A binder at this site on an endonuclease domain-containing protein from Alphaproteobacteria faces two kinds of chemistry at once. Hydrophobic side chains on a helix invite burial, while acidic groups on that helix and the loop beyond it need polar partners if they are to give up their water.

The target sequence is: MKFERPPLATRRARAMRRDATDAEKRLWLLLRDRRLGGAKFRRQAPVGPYIADFVCLRRKLIVEADGGQHADTRYDAARDRWLAEEGYAVVRYSNIDILKNPDGVLMDLFERLQPPDN

The starting binder is a nanobody: EVQLVESGGGLVQPGGSLRLSCAASGFPFSSSKSSWVRQAPGKGLEWIGRINGGGTITYNPSLKSLVTISRDNSKNTLYLQMNSLRAEDTATYYCARLDDRSSPLLGVGWIWGQGTTVTVSS

Co-folded model of the target and the binder:
Amino acid sequence: MKFERPPLATRRARAMRRDATDAEKRLWLLLRDRRLGGAKFRRQAPVGPYIADFVCLRRKLIVEADGGQHADTRYDAARDRWLAEEGYAVVRYSNIDILKNPDGVLMDLFERLQPPDN
Amino acid sequence: EVQLVESGGGLVQPGGSLRLSCAASGFPFSSSKSSWVRQAPGKGLEWIGRINGGGTITYNPSLKSLVTISRDNSKNTLYLQMNSLRAEDTATYYCARLDDRSSPLLGVGWIWGQGTTVTVSS
């Protein structure tokens, strides 16, 4: 018996929404309610054919918790290339950094939202 | 071993001026990017400005007329001069620096001091 699988992006979006980790919850606490200089982040949001853990659309910044598992290198490379071509920067923090060094993660994110050096 | 210590906070009258210091140990400020940030009670973070290793300074446009960042490499100290202070400038002020040794493997490179509190009140 064969079950027709949903498109890959939809499967990943559903899994992400269902299996939020402690690190993703902690990261959301850093990002929510415009806490980083008024930047609005959206959780589990579509960006083209892909789903972002967190995205600030105005700044084209995607932030993700990374458990360190190498699930699909070709999918991730294609996704990162597509996002870069659309002007998005993707920043990933390990679960260990998020849970054990939230102050460092917070500052790193905050600096990425600031104007570049002239 | 790397440490940042802010000082110079306190009570100041509206319209007054204050200079904050951030003394660094374990690394030279001239080798890294550093920033001043603040957080008012119950509010989110607000970026004040940055000085890179080469000395280029970039300010938050909303605060540029009120603040001046400087660095004294001989004392390994970063400064924040604030003028024409208002009640809304009441906050804890932090310095932070990028530590390349925190490495891309960990994904974060910034360290912070403990902060110094400024209260602007009559």

Residues are numbered sequentially along each chain, not by an antibody scheme. All structures and binding changes here are computed, and none is confirmed by measurement.

Initially, the binder's V37, L45, W47, A96, V108, W110 and W112 cover a patch around target M107 and F110, while its S35, R50 and N52 meet the acids at target E111 and D117. Each candidate is built on and compared with the template, the best design so far.

If N52→K/V108→N is engineered into this binder, the target is predicted to find it a looser partner. In the template, N52 hydrogen-bonds to target D117, and V108 in CDR3 rests against target Y93, G104 and V105. The candidate cannot be placed reliably, but polar asparagine plausibly suits that patch less well, and lysine may overreach the acid.

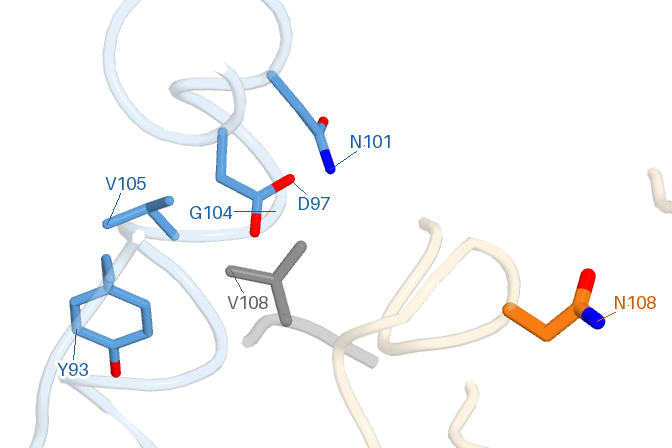
V108→N laid onto the template's pose near target Y93, G104 and V105, with the old side chain gray, the new one orange and target residues blue. Throughout, dashed lines are the polar contacts of just the one model drawn; a bond that most other predictions lack is treated as absent in the text.

The T58→Y/G107→D variant is expected to lose much of its affinity. T58 in CDR2 only grazes the target loop from P115 to N118, while the binder's G107 backbone hydrogen-bonds to target D97. The new contacts are uncertain, but aspartate could repel D97 and tyrosine could crowd the loop.

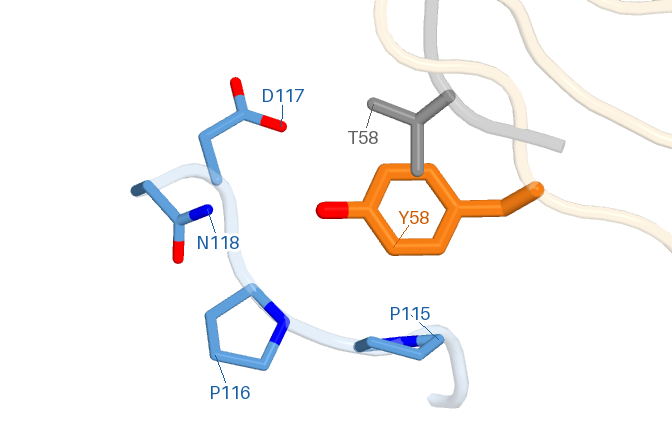
T58→Y beside target P115, P116, D117 and N118.

In the T58→E/G109→L variant, the binder's modelled hold on the target is far weaker. No dependable pose emerges, though glutamate would bring negative charge near target D117. Binder G109 has no stable contact, so any cost of leucine there may come through the shape of CDR3.

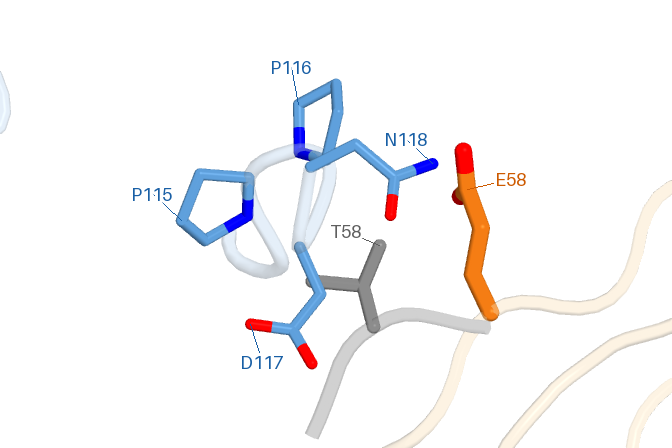
T58→E with the target loop from P115 to N118.

S35→D/R50→K appears, by prediction, to impair binding severely. S35 in CDR1 hydrogen-bonds to target E111. R50 in CDR2 forms salt bridges with target E111 and D117 and a hydrogen bond to the P115 backbone. The new arrangement is unresolved, but aspartate probably repels E111, and lysine lacks arginine's broad array of hydrogen-bond donors.

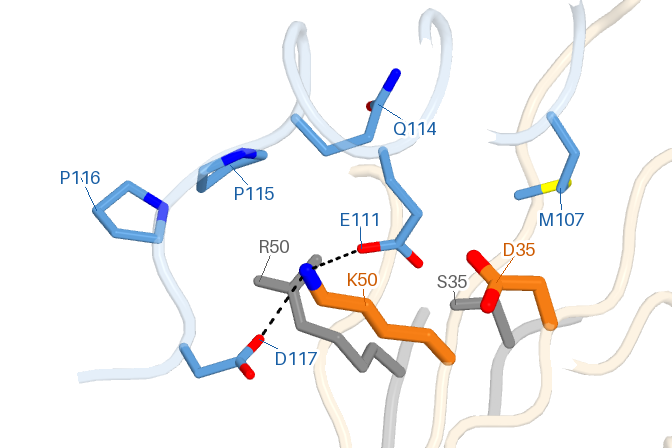
S35→D/R50→K with target M107, E111, P115 and D117.

With S35→T/R50→K engineered in, the target is expected to find the binder a far looser partner. Both substitutions are conservative, keeping a hydroxyl and a positive charge for target E111, yet no convincing complex results. Shape may matter too: threonine adds a methyl group, and lysine may not span both target acids.

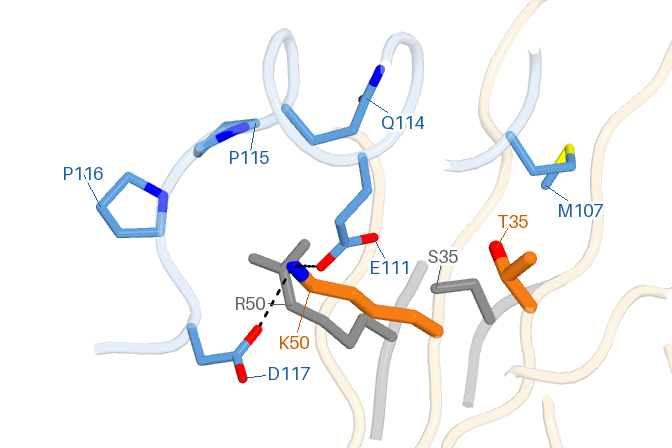
S35→T/R50→K near target E111, P115 and D117.

The R50→N/G109→L variant is predicted to lose affinity sharply. Short, neutral asparagine cannot reproduce the salt bridges to target E111 and D117, and leucine may again constrain CDR3. Without a reliable pose or a single substitution, their shares of the loss are unknown.

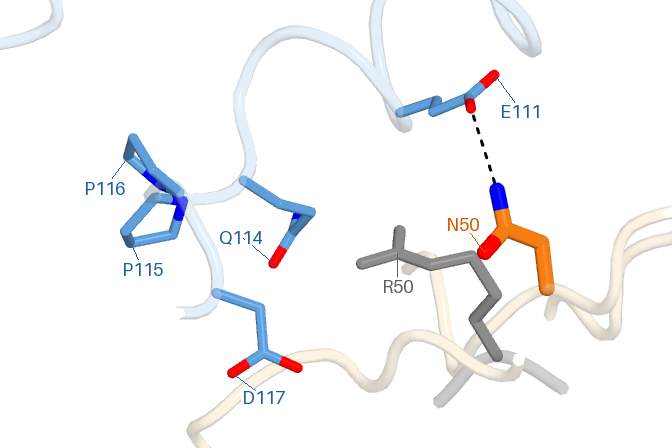
R50→N with target E111, Q114, P115 and D117.

In the R50→F/T58→D variant, the computed hold is much weaker. The geometry is uncertain, but both substitutions make the binder more negative beside target D117: one exchanges that acid's cationic partner for a nonpolar ring, and the other adds a carboxylate.

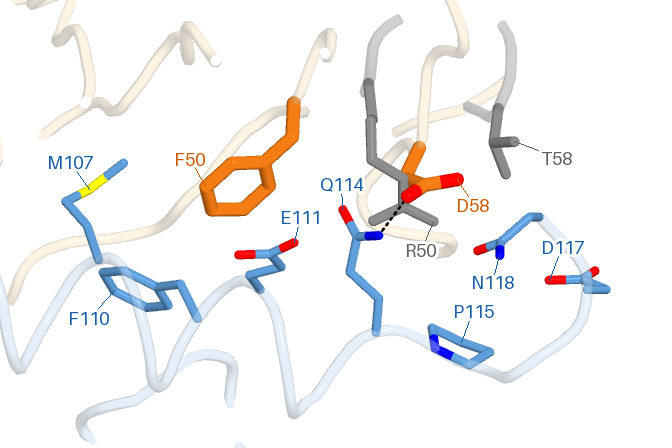
R50→F/T58→D near target F110, E111, P115 and D117.

S35→R/A96→G appears to impair modelled binding greatly. Arginine might seem a natural partner for target E111, but it may not fit where the small serine makes its hydrogen bond. Glycine also removes the methyl group that binder A96 sets against target M107. No trustworthy pose distinguishes these explanations.

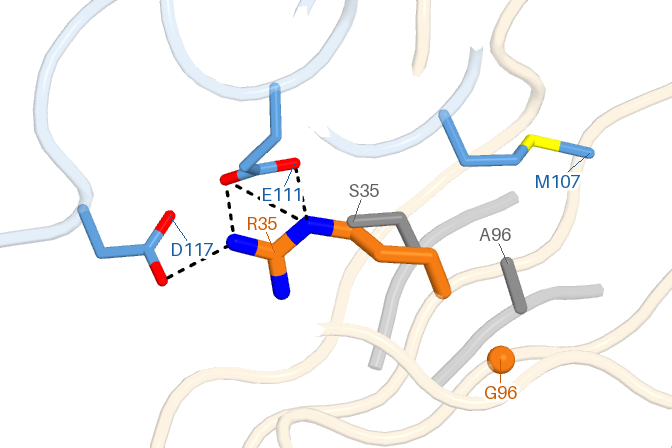
S35→R/A96→G with target M107, E111 and D117.

If the binder carries S35→R/R50→L, the target is predicted to find it a much looser partner. Leucine gives up the salt bridges to target E111 and D117, and the complex is left ill-defined. An arginine at binder position 35 apparently cannot stand in for the one at 50.

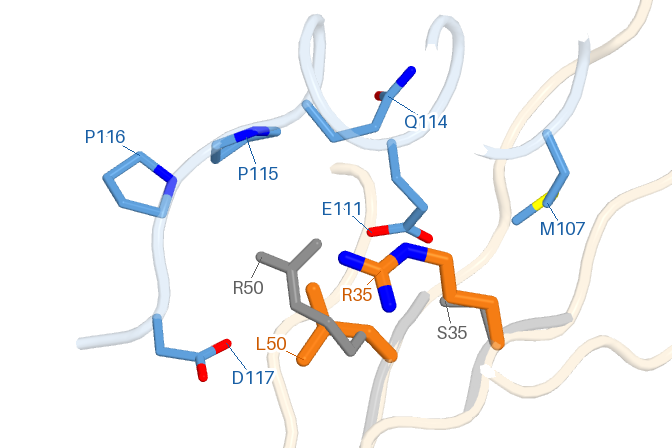
S35→R/R50→L laid onto the template's pose near target M107, E111 and D117.

The G107→L/G109→S variant is expected to lose a great deal of affinity. Of these binder glycines, only G107 has a steady contact, its backbone bond to target D97. Glycine permits turns that other residues resist, so CDR3 may be distorted, although the candidate's structure is too uncertain to tell.

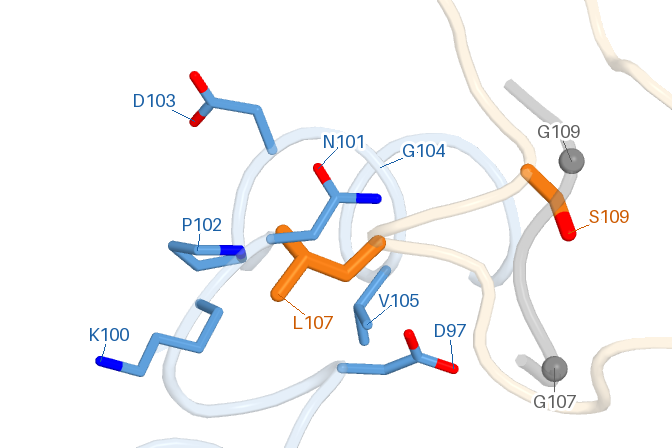
G107→L/G109→S laid onto the template's pose beside target D97, N101 and G104.

In the R50→Q/L106→Q variant, the predicted hold is far weaker. Binder L106 only skims target S94 and D97, whereas R50 engages E111 and D117. Glutamine can donate hydrogen bonds but has no charge, making lost salt bridges a plausible cause, though no firm pose confirms it.

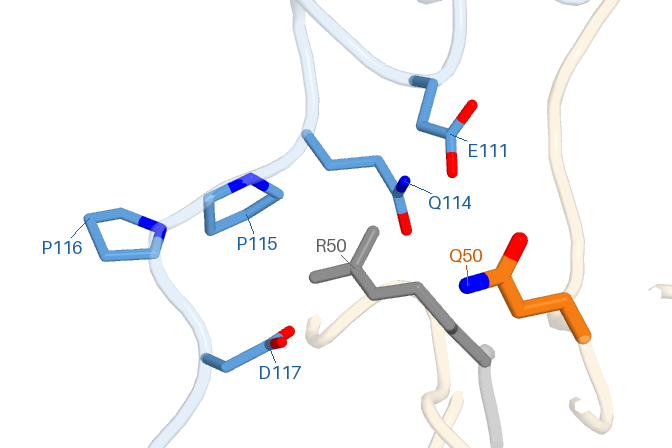
R50→Q with target E111, P115 and D117.

D99→N/L106→T appears, by prediction, to improve binding greatly. Binder position 99 has no steady target contact before or after, and threonine at 106 skims target S94 and D97 as leucine does. The differences lie elsewhere: binder L45 gains a backbone-to-backbone hydrogen bond with target G37, binder T58 gains a hydrogen bond to target D117, and binder W110 loses its bond to target D108. Removing a negative charge may help against an acidic site, and threonine may suit a lightly buried position, but the local contacts do not explain the gain. Both substitutions pass into the template.

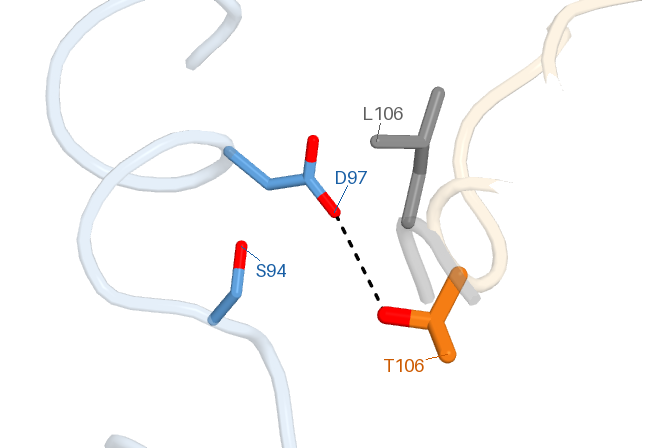
L106→T beside target S94 and D97.

If F29→D/T106→S is engineered into this template, the target is expected to find it a tighter partner. Neither residue at binder position 29, in CDR1, contacts the target steadily. Serine at 106 still brushes target D97 but no longer S94. These contacts offer no clear explanation, and the added acid cautions against attributing the previous gain to net charge alone. Both substitutions are carried forward, alongside N99.

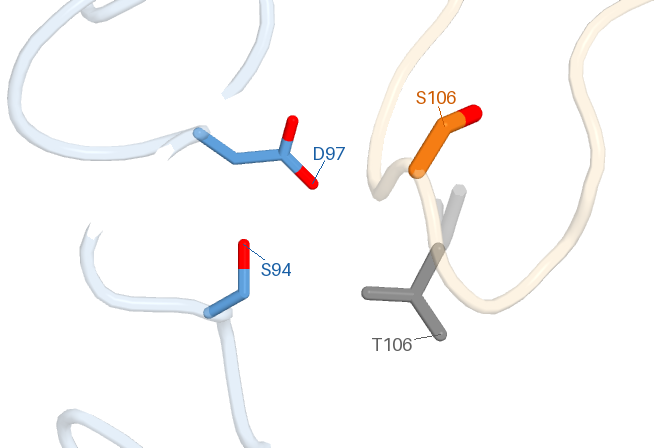
T106→S beside target S94 and D97.

The S35→H/T58→Y variant is predicted to lose affinity heavily. In the current template, S35 hydrogen-bonds to target E111 and T58 to target D117. The candidate has no well-defined placement; its rings may be too large to preserve bonds made by short hydroxyl side chains.

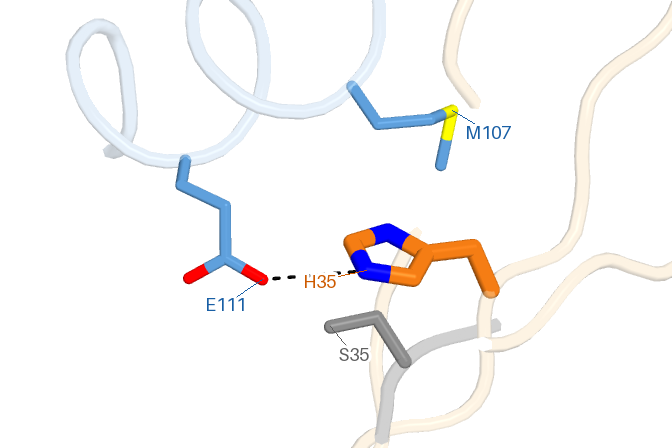
S35→H with target M107 and E111.

In the R50→Y/N52→K variant, the modelled hold is much weaker. Both original residues converge on target D117, with N52 lying against it as well as hydrogen-bonding. The new contacts cannot be trusted, but lysine at 52 seemingly fails to replace a charge that also reaches target E111.

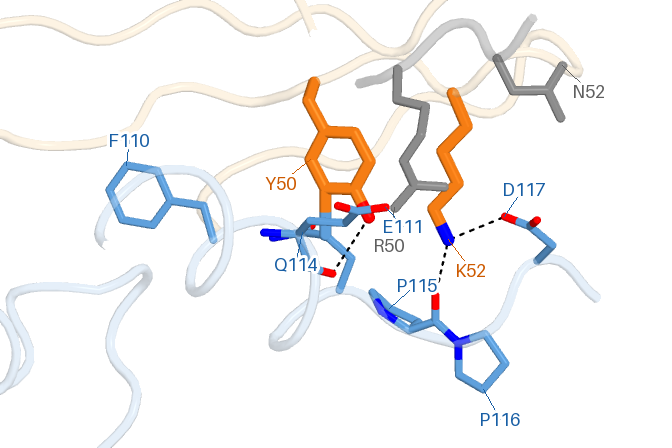
R50→Y/N52→K near target F110, E111, P115 and D117.

S35→K/T58→H appears to impair computed binding severely. It replaces the hydroxyls that bond to target E111 and D117 and yields no credible pose. Both new side chains can in principle pair with acids, which suggests a problem of size or reach.

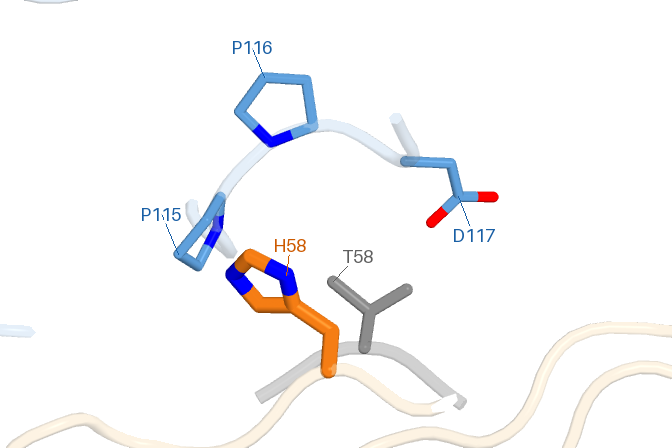
T58→H beside target P115, P116 and D117.

The best design overall carries F29→D/D99→N/L106→S and is predicted, with a confidently modelled interface, to bind far better than the starting nanobody: EVQLVESGGGLVQPGGSLRLSCAASGFPDSSSKSSWVRQAPGKGLEWIGRINGGGTITYNPSLKSLVTISRDNSKNTLYLQMNSLRAEDTATYYCARLNDRSSPLSGVGWIWGQGTTVTVSS

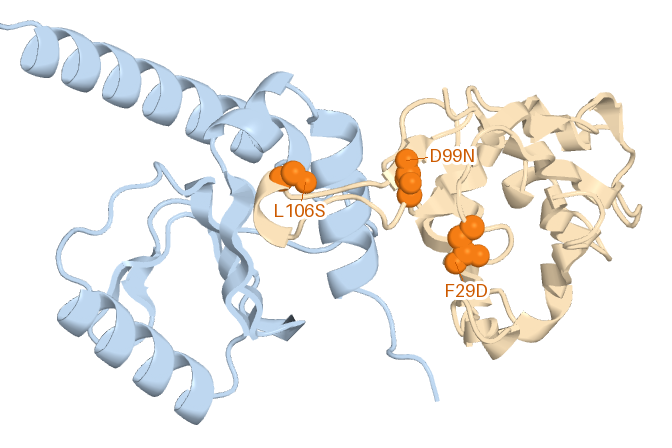
The final complex, with the target pale blue, the binder pale orange and the side chains that differ from the start as orange spheres.

The predictions favor a binder that covers the target helix with aliphatic and aromatic side chains. Binder V37, L45, W47, A96, W110 and W112 together enclose target L106, M107 and F110, while binder V108 lies against target Y93, G104 and V105. Backbone hydrogen bonds add to this, from binder L45 to target R35 and G37 and from binder G107 to target D97. Most of this hydrophobic face is never varied, so its role is read from the model.

For target E111 and D117, the favored binder residues are a small serine at 35, arginine at 50, asparagine at 52 and threonine at 58. In CDR3, the predictions favor keeping glycine at 107 and 109, with asparagine at 99 and a small polar residue at 106. They disfavor replacing R50, even with lysine, and adding bulk or charge at 35 or 58. Because substitutions come in pairs, each preference remains an inference, but the predicted gains come from leaving the central contacts in place and adjusting positions that touch the target lightly or not at all.